Biochemist: The target is Photobacterium sulfurtransferase complex subunit TusB: MLHIFTRSPFQSQAFSDAAAIISKNDSILLIQDAVIAATVEKSPIFQFHDAGVKIYLLAEDIVARGLQGKLRVDVNVVDYKGFVGLTVDNEAQMKWA

The starting minibinder is: SLMEELKELFKEFREKFRKGENYEEVLDRIGEVLEKLFASGEMSKRDLAEMFLDFFPSLSPSQQREFMEIYMRILAEISQ

Folding the sequences together gives this model.
Amino acid sequence: MLHIFTRSPFQSQAFSDAAAIISKNDSILLIQDAVIAATVEKSPIFQFHDAGVKIYLLAEDIVARGLQGKLRVDVNVVDYKGFVGLTVDNEAQMKWA
Amino acid sequence: SLMEELKELFKEFREKFRKGENYEEVLDRIGEVLEKLFASGEMSKRDLAEMFLDFFPSLSPSQQREFMEIYMRILAEISQ
Repeated sequence: MLHIFTRSPFQSQAFSDAAAIISKNDSILLIQDAVIAATVEKSPIFQFHDAGVKIYLLAEDIVARGLQGKLRVDVNVVDYKGFVGLTVDNEAQMKWA
Repeated sequence: SLMEELKELFKEFREKFRKGENYEEVLDRIGEVLEKLFASGEMSKRDLAEMFLDFFPSLSPSQQREFMEIYMRILAEISQ
């Protein structure tokens, strides 16, 4: 299952809502304002990272927000082609707003 | 056929999108046709992805952002 997040952790409870559903075999893709979650010290994504969930960020959204060099976790950075590839490689996806 | 209709609709969508014209009516029809093609098995997510990625390189960064929003909207509609 691919879980796509679009909102900042400061503007949405989506990450806490997803915690009951996301399993270690799932993947997370952060796009738009959700990429901010990888730049903060007490991010809700640390629980998923620590559980071994694969976490991807859209490079274009990092650049658009000036967040280069501010990532606080080891995450997989992908471009738009990588994003579309993730949607094909997973049989199902879930979008969290 | 639905596939021929989709190709014509996507051509119209591309023209309106590039020109900054209102594409919502065309996009709504694309969504309806895609739902039918996915339900019948005539189209896969890979086919949809290839269609979207073919248009992507010709777009500016801001257009790419908007186009990805449209892609996600379509995925949500067909994934119900």

Structural biologist: Every structure and outcome here is a computed prediction, with nothing measured in a lab.

Biochemist: In the binder, Phe56 packs against target Tyr80, Tyr71 against Val84 and Thr87, and Leu75 against Thr87. Is Phe56→Lys + Tyr71→His + Leu75→Met an upgrade?

Structural biologist: No, a large predicted downgrade, with no reliable bound arrangement. Losing two large aromatic side chains probably strips away hydrophobic contact.

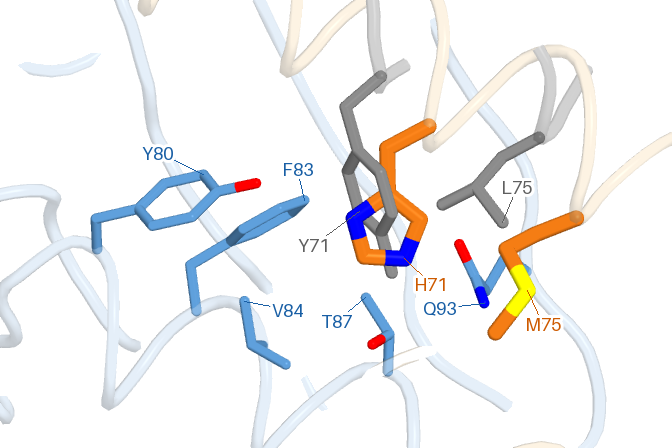
Binder Tyr71→His + Leu75→Met near target Val84 and Thr87, with old side chains gray, new ones orange and target residues blue. These views use one predicted model apiece and draw its polar contacts as dashes; some don't hold up in repeat predictions, and the text doesn't count them.

Biochemist: Binder Arg65 salt-bridges target Asp61 and hydrogen-bonds to Tyr80, which Phe56 also touches; binder Tyr71 hydrogen-bonds to Thr87. Does binding survive Phe56→Gln + Arg65→Lys + Tyr71→Phe intact?

Structural biologist: No, predicted binding weakens sharply, and the binder's placement becomes uncertain. Losing Tyr71's hydroxyl may matter, though the other substitutions could contribute.

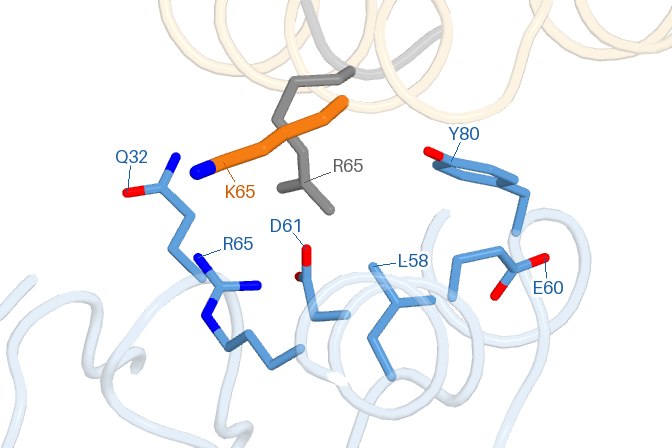
Binder Arg65→Lys near target Asp61, Arg65 and Tyr80.

Biochemist: Phe56→Glu + Arg65→Thr + Met68→Leu changes three binder contacts with target Tyr80; Met68 also reaches Phe83 and Val84. Is this variant a stronger or weaker binder than the parent sequence?

Structural biologist: Weaker, as modelled. Glu56 keeps Tyr80, Thr65 makes no lasting contact, and Leu68 trades target Val84 for Leu58. Branched leucine may fit this surface less well than flexible methionine.

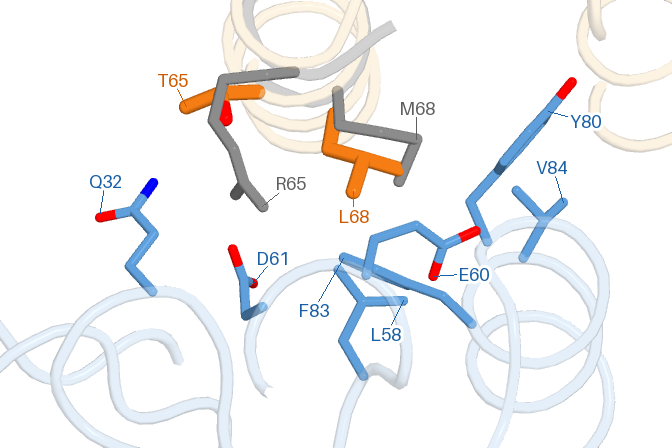
Binder Arg65→Thr + Met68→Leu near target Leu58, Tyr80 and Phe83.

Biochemist: Binder Phe56 rests on target Tyr80, while Ala76 has no steady partner. Is binding gained or reduced with Phe56→Leu + Ala76→Glu?

Structural biologist: Gained, in the prediction, so this becomes the parent sequence. Leu56 keeps Tyr80 and Glu76 salt-bridges target Lys95, although binder Arg65 loses its bridge to Asp61. Preserving nonpolar packing while adding a charge pair plausibly helps.

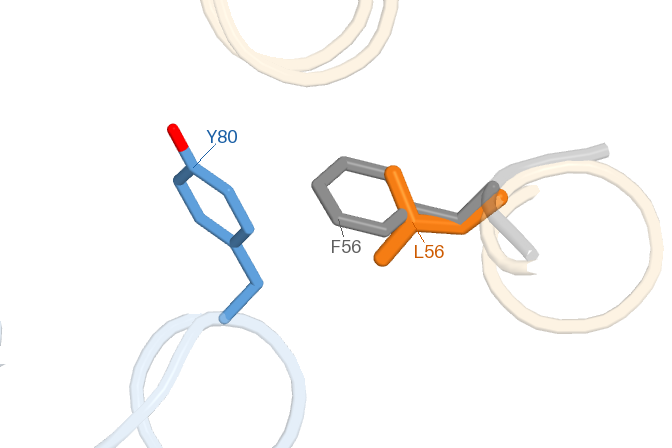
Binder Phe56→Leu beside target Tyr80.

Biochemist: Binder Lys45 hydrogen-bonds to target Gln93 and the backbone of Thr87 and Asn90. Binder Ala49 grazes Val84 and Val88, and Tyr71 holds Val84 and Thr87. Tell me whether Lys45→Ile + Ala49→Trp + Tyr71→Met leaves binding better or worse.

Structural biologist: Far worse, by prediction, with no credible complex. Isoleucine and methionine cannot reproduce those hydrogen bonds, and tryptophan may crowd the valines.

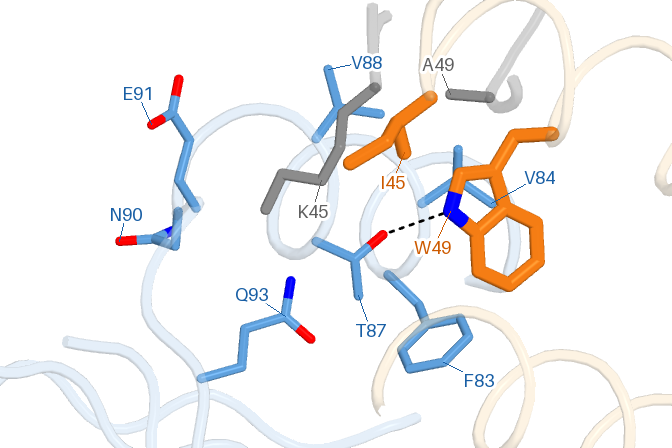
Binder Lys45→Ile + Ala49→Trp near target Val84, Thr87 and Val88.

Biochemist: Binder Arg65 now only brushes target Tyr80, while Met68 covers Tyr80, Phe83 and Val84. Pick the word for binding with Arg65→Met + Met68→Ser: stronger or weaker?

Structural biologist: Weaker is the prediction. Met65 makes only glancing contacts, and Ser68 retains just Tyr80. Serine is probably too small and polar for this hydrophobic patch.

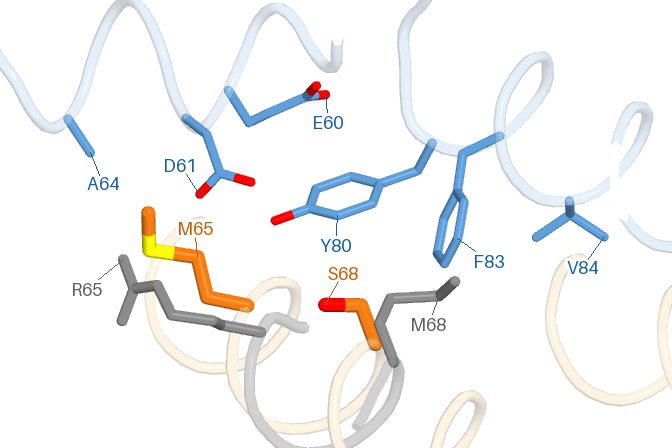
Binder Arg65→Met + Met68→Ser near target Tyr80, Phe83 and Val84.

Biochemist: Binder Tyr71 sits against target Val84 and Thr87, Met72 meets Phe83, and Ser79 hydrogen-bonds to Gln93. Is Tyr71→Glu + Met72→Arg + Ser79→Trp an upgrade?

Structural biologist: No, a steep computed downgrade that leaves the docking unresolved. Burying two charges against a largely nonpolar surface is likely costly.

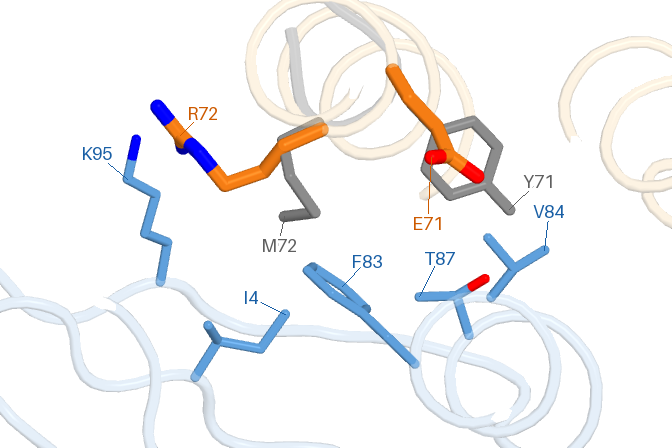
Binder Tyr71→Glu + Met72→Arg, overlaid on the parent's pose, near target Phe83, Val84 and Thr87.

Biochemist: Binder Lys45 bonds to target Thr87, Asn90 and Gln93, whereas Glu69 just skims Gln32. Does binding survive Lys45→Gln + Glu69→Arg intact?

Structural biologist: No, it is expected to weaken greatly. Gln45 keeps only the Thr87 backbone bond, Arg69 still skims Gln32, and binder Glu76 loses its bridge to Lys95. Neutral glutamine may hold backbone carbonyls less well, and arginine may repel target Lys95.

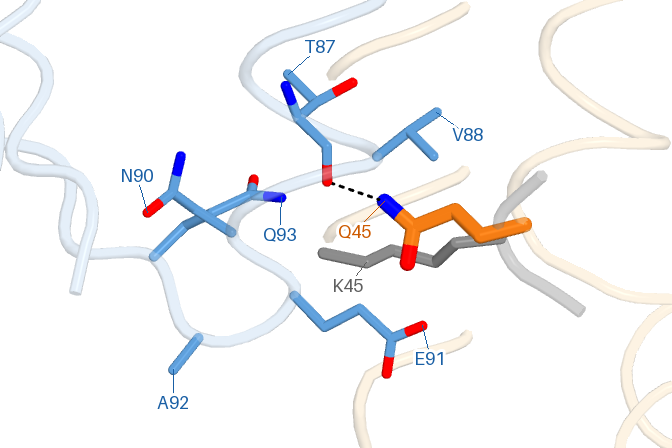
Binder Lys45→Gln near target Thr87, Asn90 and Gln93.

Biochemist: Binder Arg46 leans on target Val88, and Glu69 lightly touches Gln32. Is the Arg46→Lys + Glu69→Thr variant a stronger or weaker binder than the parent sequence?

Structural biologist: Neither; it is predicted to be about on par, so the parent stays. Lys46 grazes Val88 and Thr69 has no steady partner, suggesting that neither original side chain is essential here.

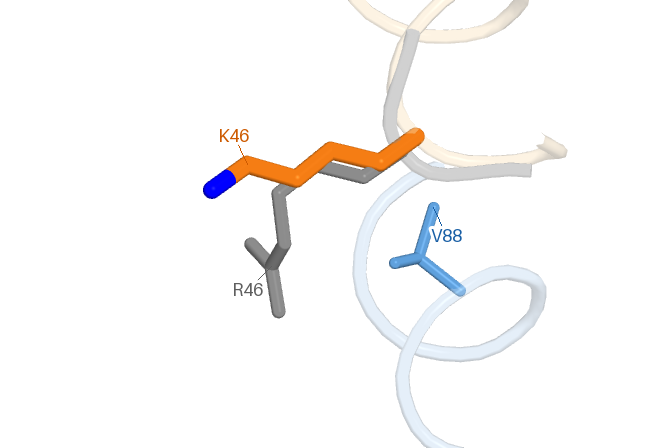
Binder Arg46→Lys beside target Val88.

Biochemist: Binder Arg46 contacts target Val88, Met68 spans Tyr80, Phe83 and Val84, and Glu76 pairs with Lys95. Is binding gained or reduced with Arg46→Phe + Met68→Leu + Glu76→His?

Structural biologist: Greatly reduced, as computed. Phe46 hardly reaches Val88, Leu68 keeps only Tyr80, and His76 disengages. Thinner packing and the lost charge pair probably both contribute.

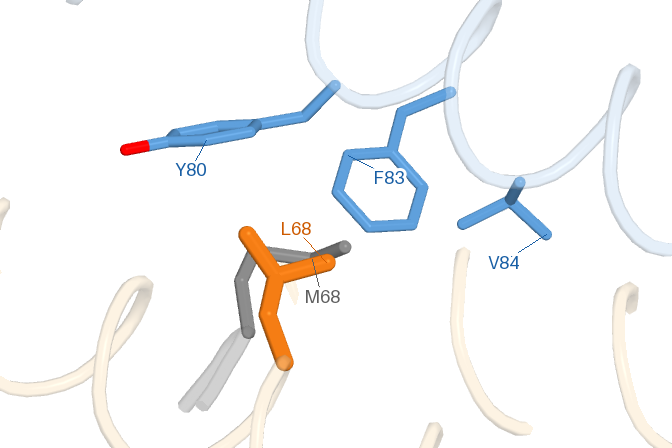
Binder Met68→Leu near target Tyr80, Phe83 and Val84.

Biochemist: Binder Arg65 brushes target Tyr80, and Met72 lies against Phe83. Tell me whether Arg65→Thr + Met72→Leu leaves binding better or worse.

Structural biologist: Better, in the prediction, and both substitutions carry forward. Thr65 meets target Gln32, and Leu72 reaches Ile4 as well as Phe83, although binder Glu76 loses its salt bridge. Leucine may fill this hydrophobic site more snugly, but neither change is tested alone, and Thr65 also appears in an earlier losing variant.

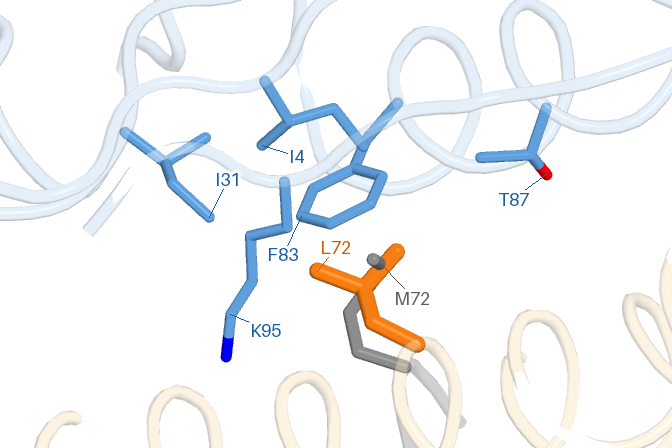
Binder Met72→Leu near target Ile4 and Phe83.

Biochemist: Binder Thr65 touches target Gln32, while Glu69 now hydrogen-bonds to Gln32 and salt-bridges Lys95. Pick the word for binding with Thr65→Pro + Glu69→Asp: stronger or weaker?

Structural biologist: Neither; modelled binding is about equal, and the parent stays. Pro65 makes only faint contacts, but Asp69 keeps both polar interactions, so a shorter acid apparently suffices.

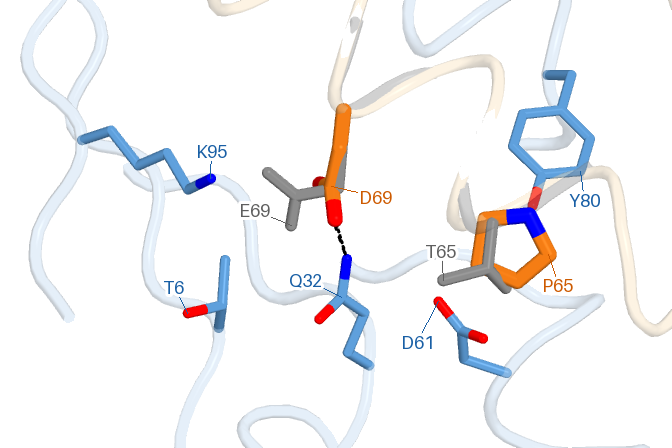
Binder Thr65→Pro + Glu69→Asp near target Gln32 and Lys95.

Biochemist: Glu4 and Arg14, in the binder's first helix, have no steady target contact, while Ala49 now packs against target Val84. Is Glu4→Asp + Arg14→Val + Ala49→Gly an upgrade?

Structural biologist: Yes, a predicted upgrade, and the new parent sequence. Gly49 only grazes Val84, while binder Tyr71 gains target Phe83. Glycine might let the helices settle differently, but the contacts don't clearly explain the gain.

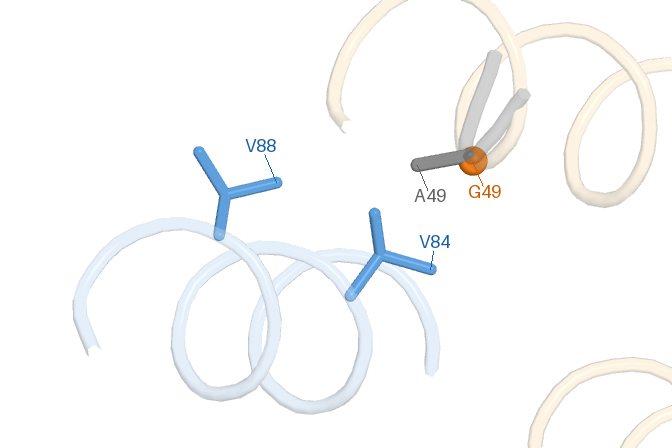
Binder Ala49→Gly near target Val84 and Val88.

Biochemist: Binder Leu72 nestles against target Ile4 and Phe83, and Glu76 now just brushes Gln93. Does binding survive Leu72→Ser + Glu76→Asn intact?

Structural biologist: No, predicted binding falls steeply. Ser72 scarcely reaches Phe83, Asn76 has no stable partner, and binder Lys45 loses its bonds to the target backbone. Emptying the hydrophobic site may loosen the wider interface.

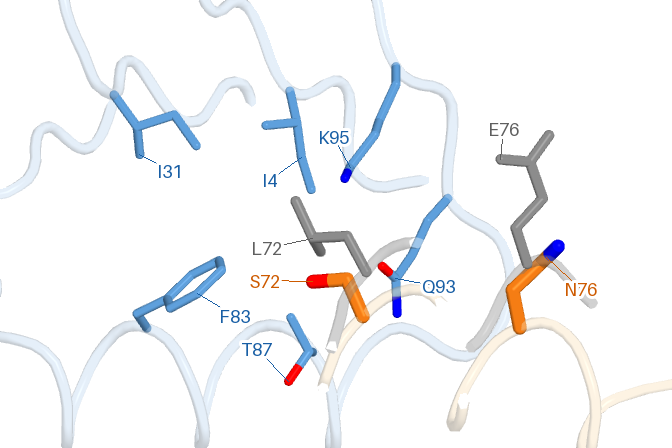
Binder Leu72→Ser + Glu76→Asn near target Ile4, Phe83 and Gln93.

Biochemist: Binder Arg46 touches target Val88, Met68 covers Tyr80 and Phe83, and Tyr71 spans Phe83, Val84 and Thr87. Is the Arg46→Met + Met68→Gly + Tyr71→Ile variant a stronger or weaker binder than its parent?

Structural biologist: Much weaker, by prediction, with no dependable placement. The changes at 68 and 71 probably remove central packing, and glycine may also destabilize the helix.

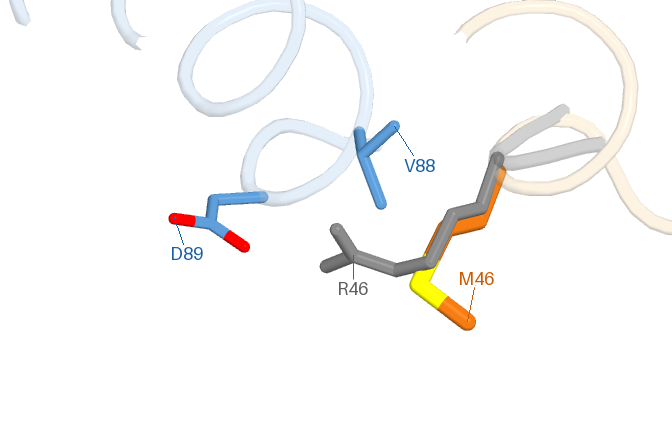
Binder Arg46→Met, overlaid on the parent's pose, near target Val88 and Asp89.

Biochemist: Binder Lys45 bonds to the target backbone at Thr87 and Asn90, and Leu72 contacts Ile4 and Phe83. Is binding gained or reduced with Lys45→Ser + Leu72→Phe?

Structural biologist: Sharply reduced, as modelled. Phe72 adds target Thr6, Ile31 and Lys95, but Ser45 loses the backbone bonds, and binder Glu69 loses its bonds to Gln32 and Lys95. Serine is probably too short, and the bulky ring may disturb its polar neighbors.

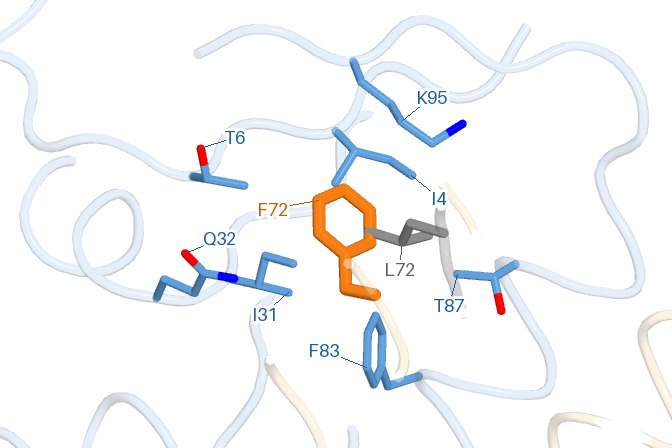
Binder Leu72→Phe near target Ile4, Ile31, Phe83 and Lys95.

Biochemist: Which design comes out best?

Structural biologist: The one carrying Glu4→Asp + Arg14→Val + Ala49→Gly + Phe56→Leu + Arg65→Thr + Met72→Leu + Ala76→Glu, predicted to bind far better than the start: SLMDELKELFKEFVEKFRKGENYEEVLDRIGEVLEKLFASGEMSKRDLGEMFLDFLPSLSPSQQTEFMEIYLRILEEISQ

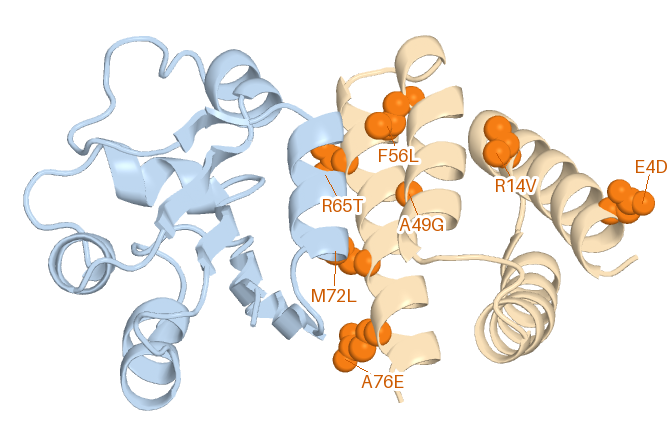
The final complex, with the target pale blue, the binder pale orange and side chains that differ from the start as orange spheres.

Biochemist: What does this target want from a binder?

Structural biologist: The predictions favor nonpolar side chains from the binder's third and fourth helices covering target Ile4, Tyr80, Phe83, Val84 and Thr87. That means leucines at 53, 56, 72 and 75, flexible Met68, and Tyr71, which both packs and hydrogen-bonds. Around that core, they favor binder Lys45 reaching the target backbone at Thr87 and Asn90. An acid at 69 suits target Gln32 and Lys95, though binder positions 46, 65 and 69 tolerate some change.

They disfavor replacing binder Lys45, Met68 or Tyr71, or making position 72 small, charged or bulky. Every variant combines substitutions, so these preferences for individual positions remain inferences.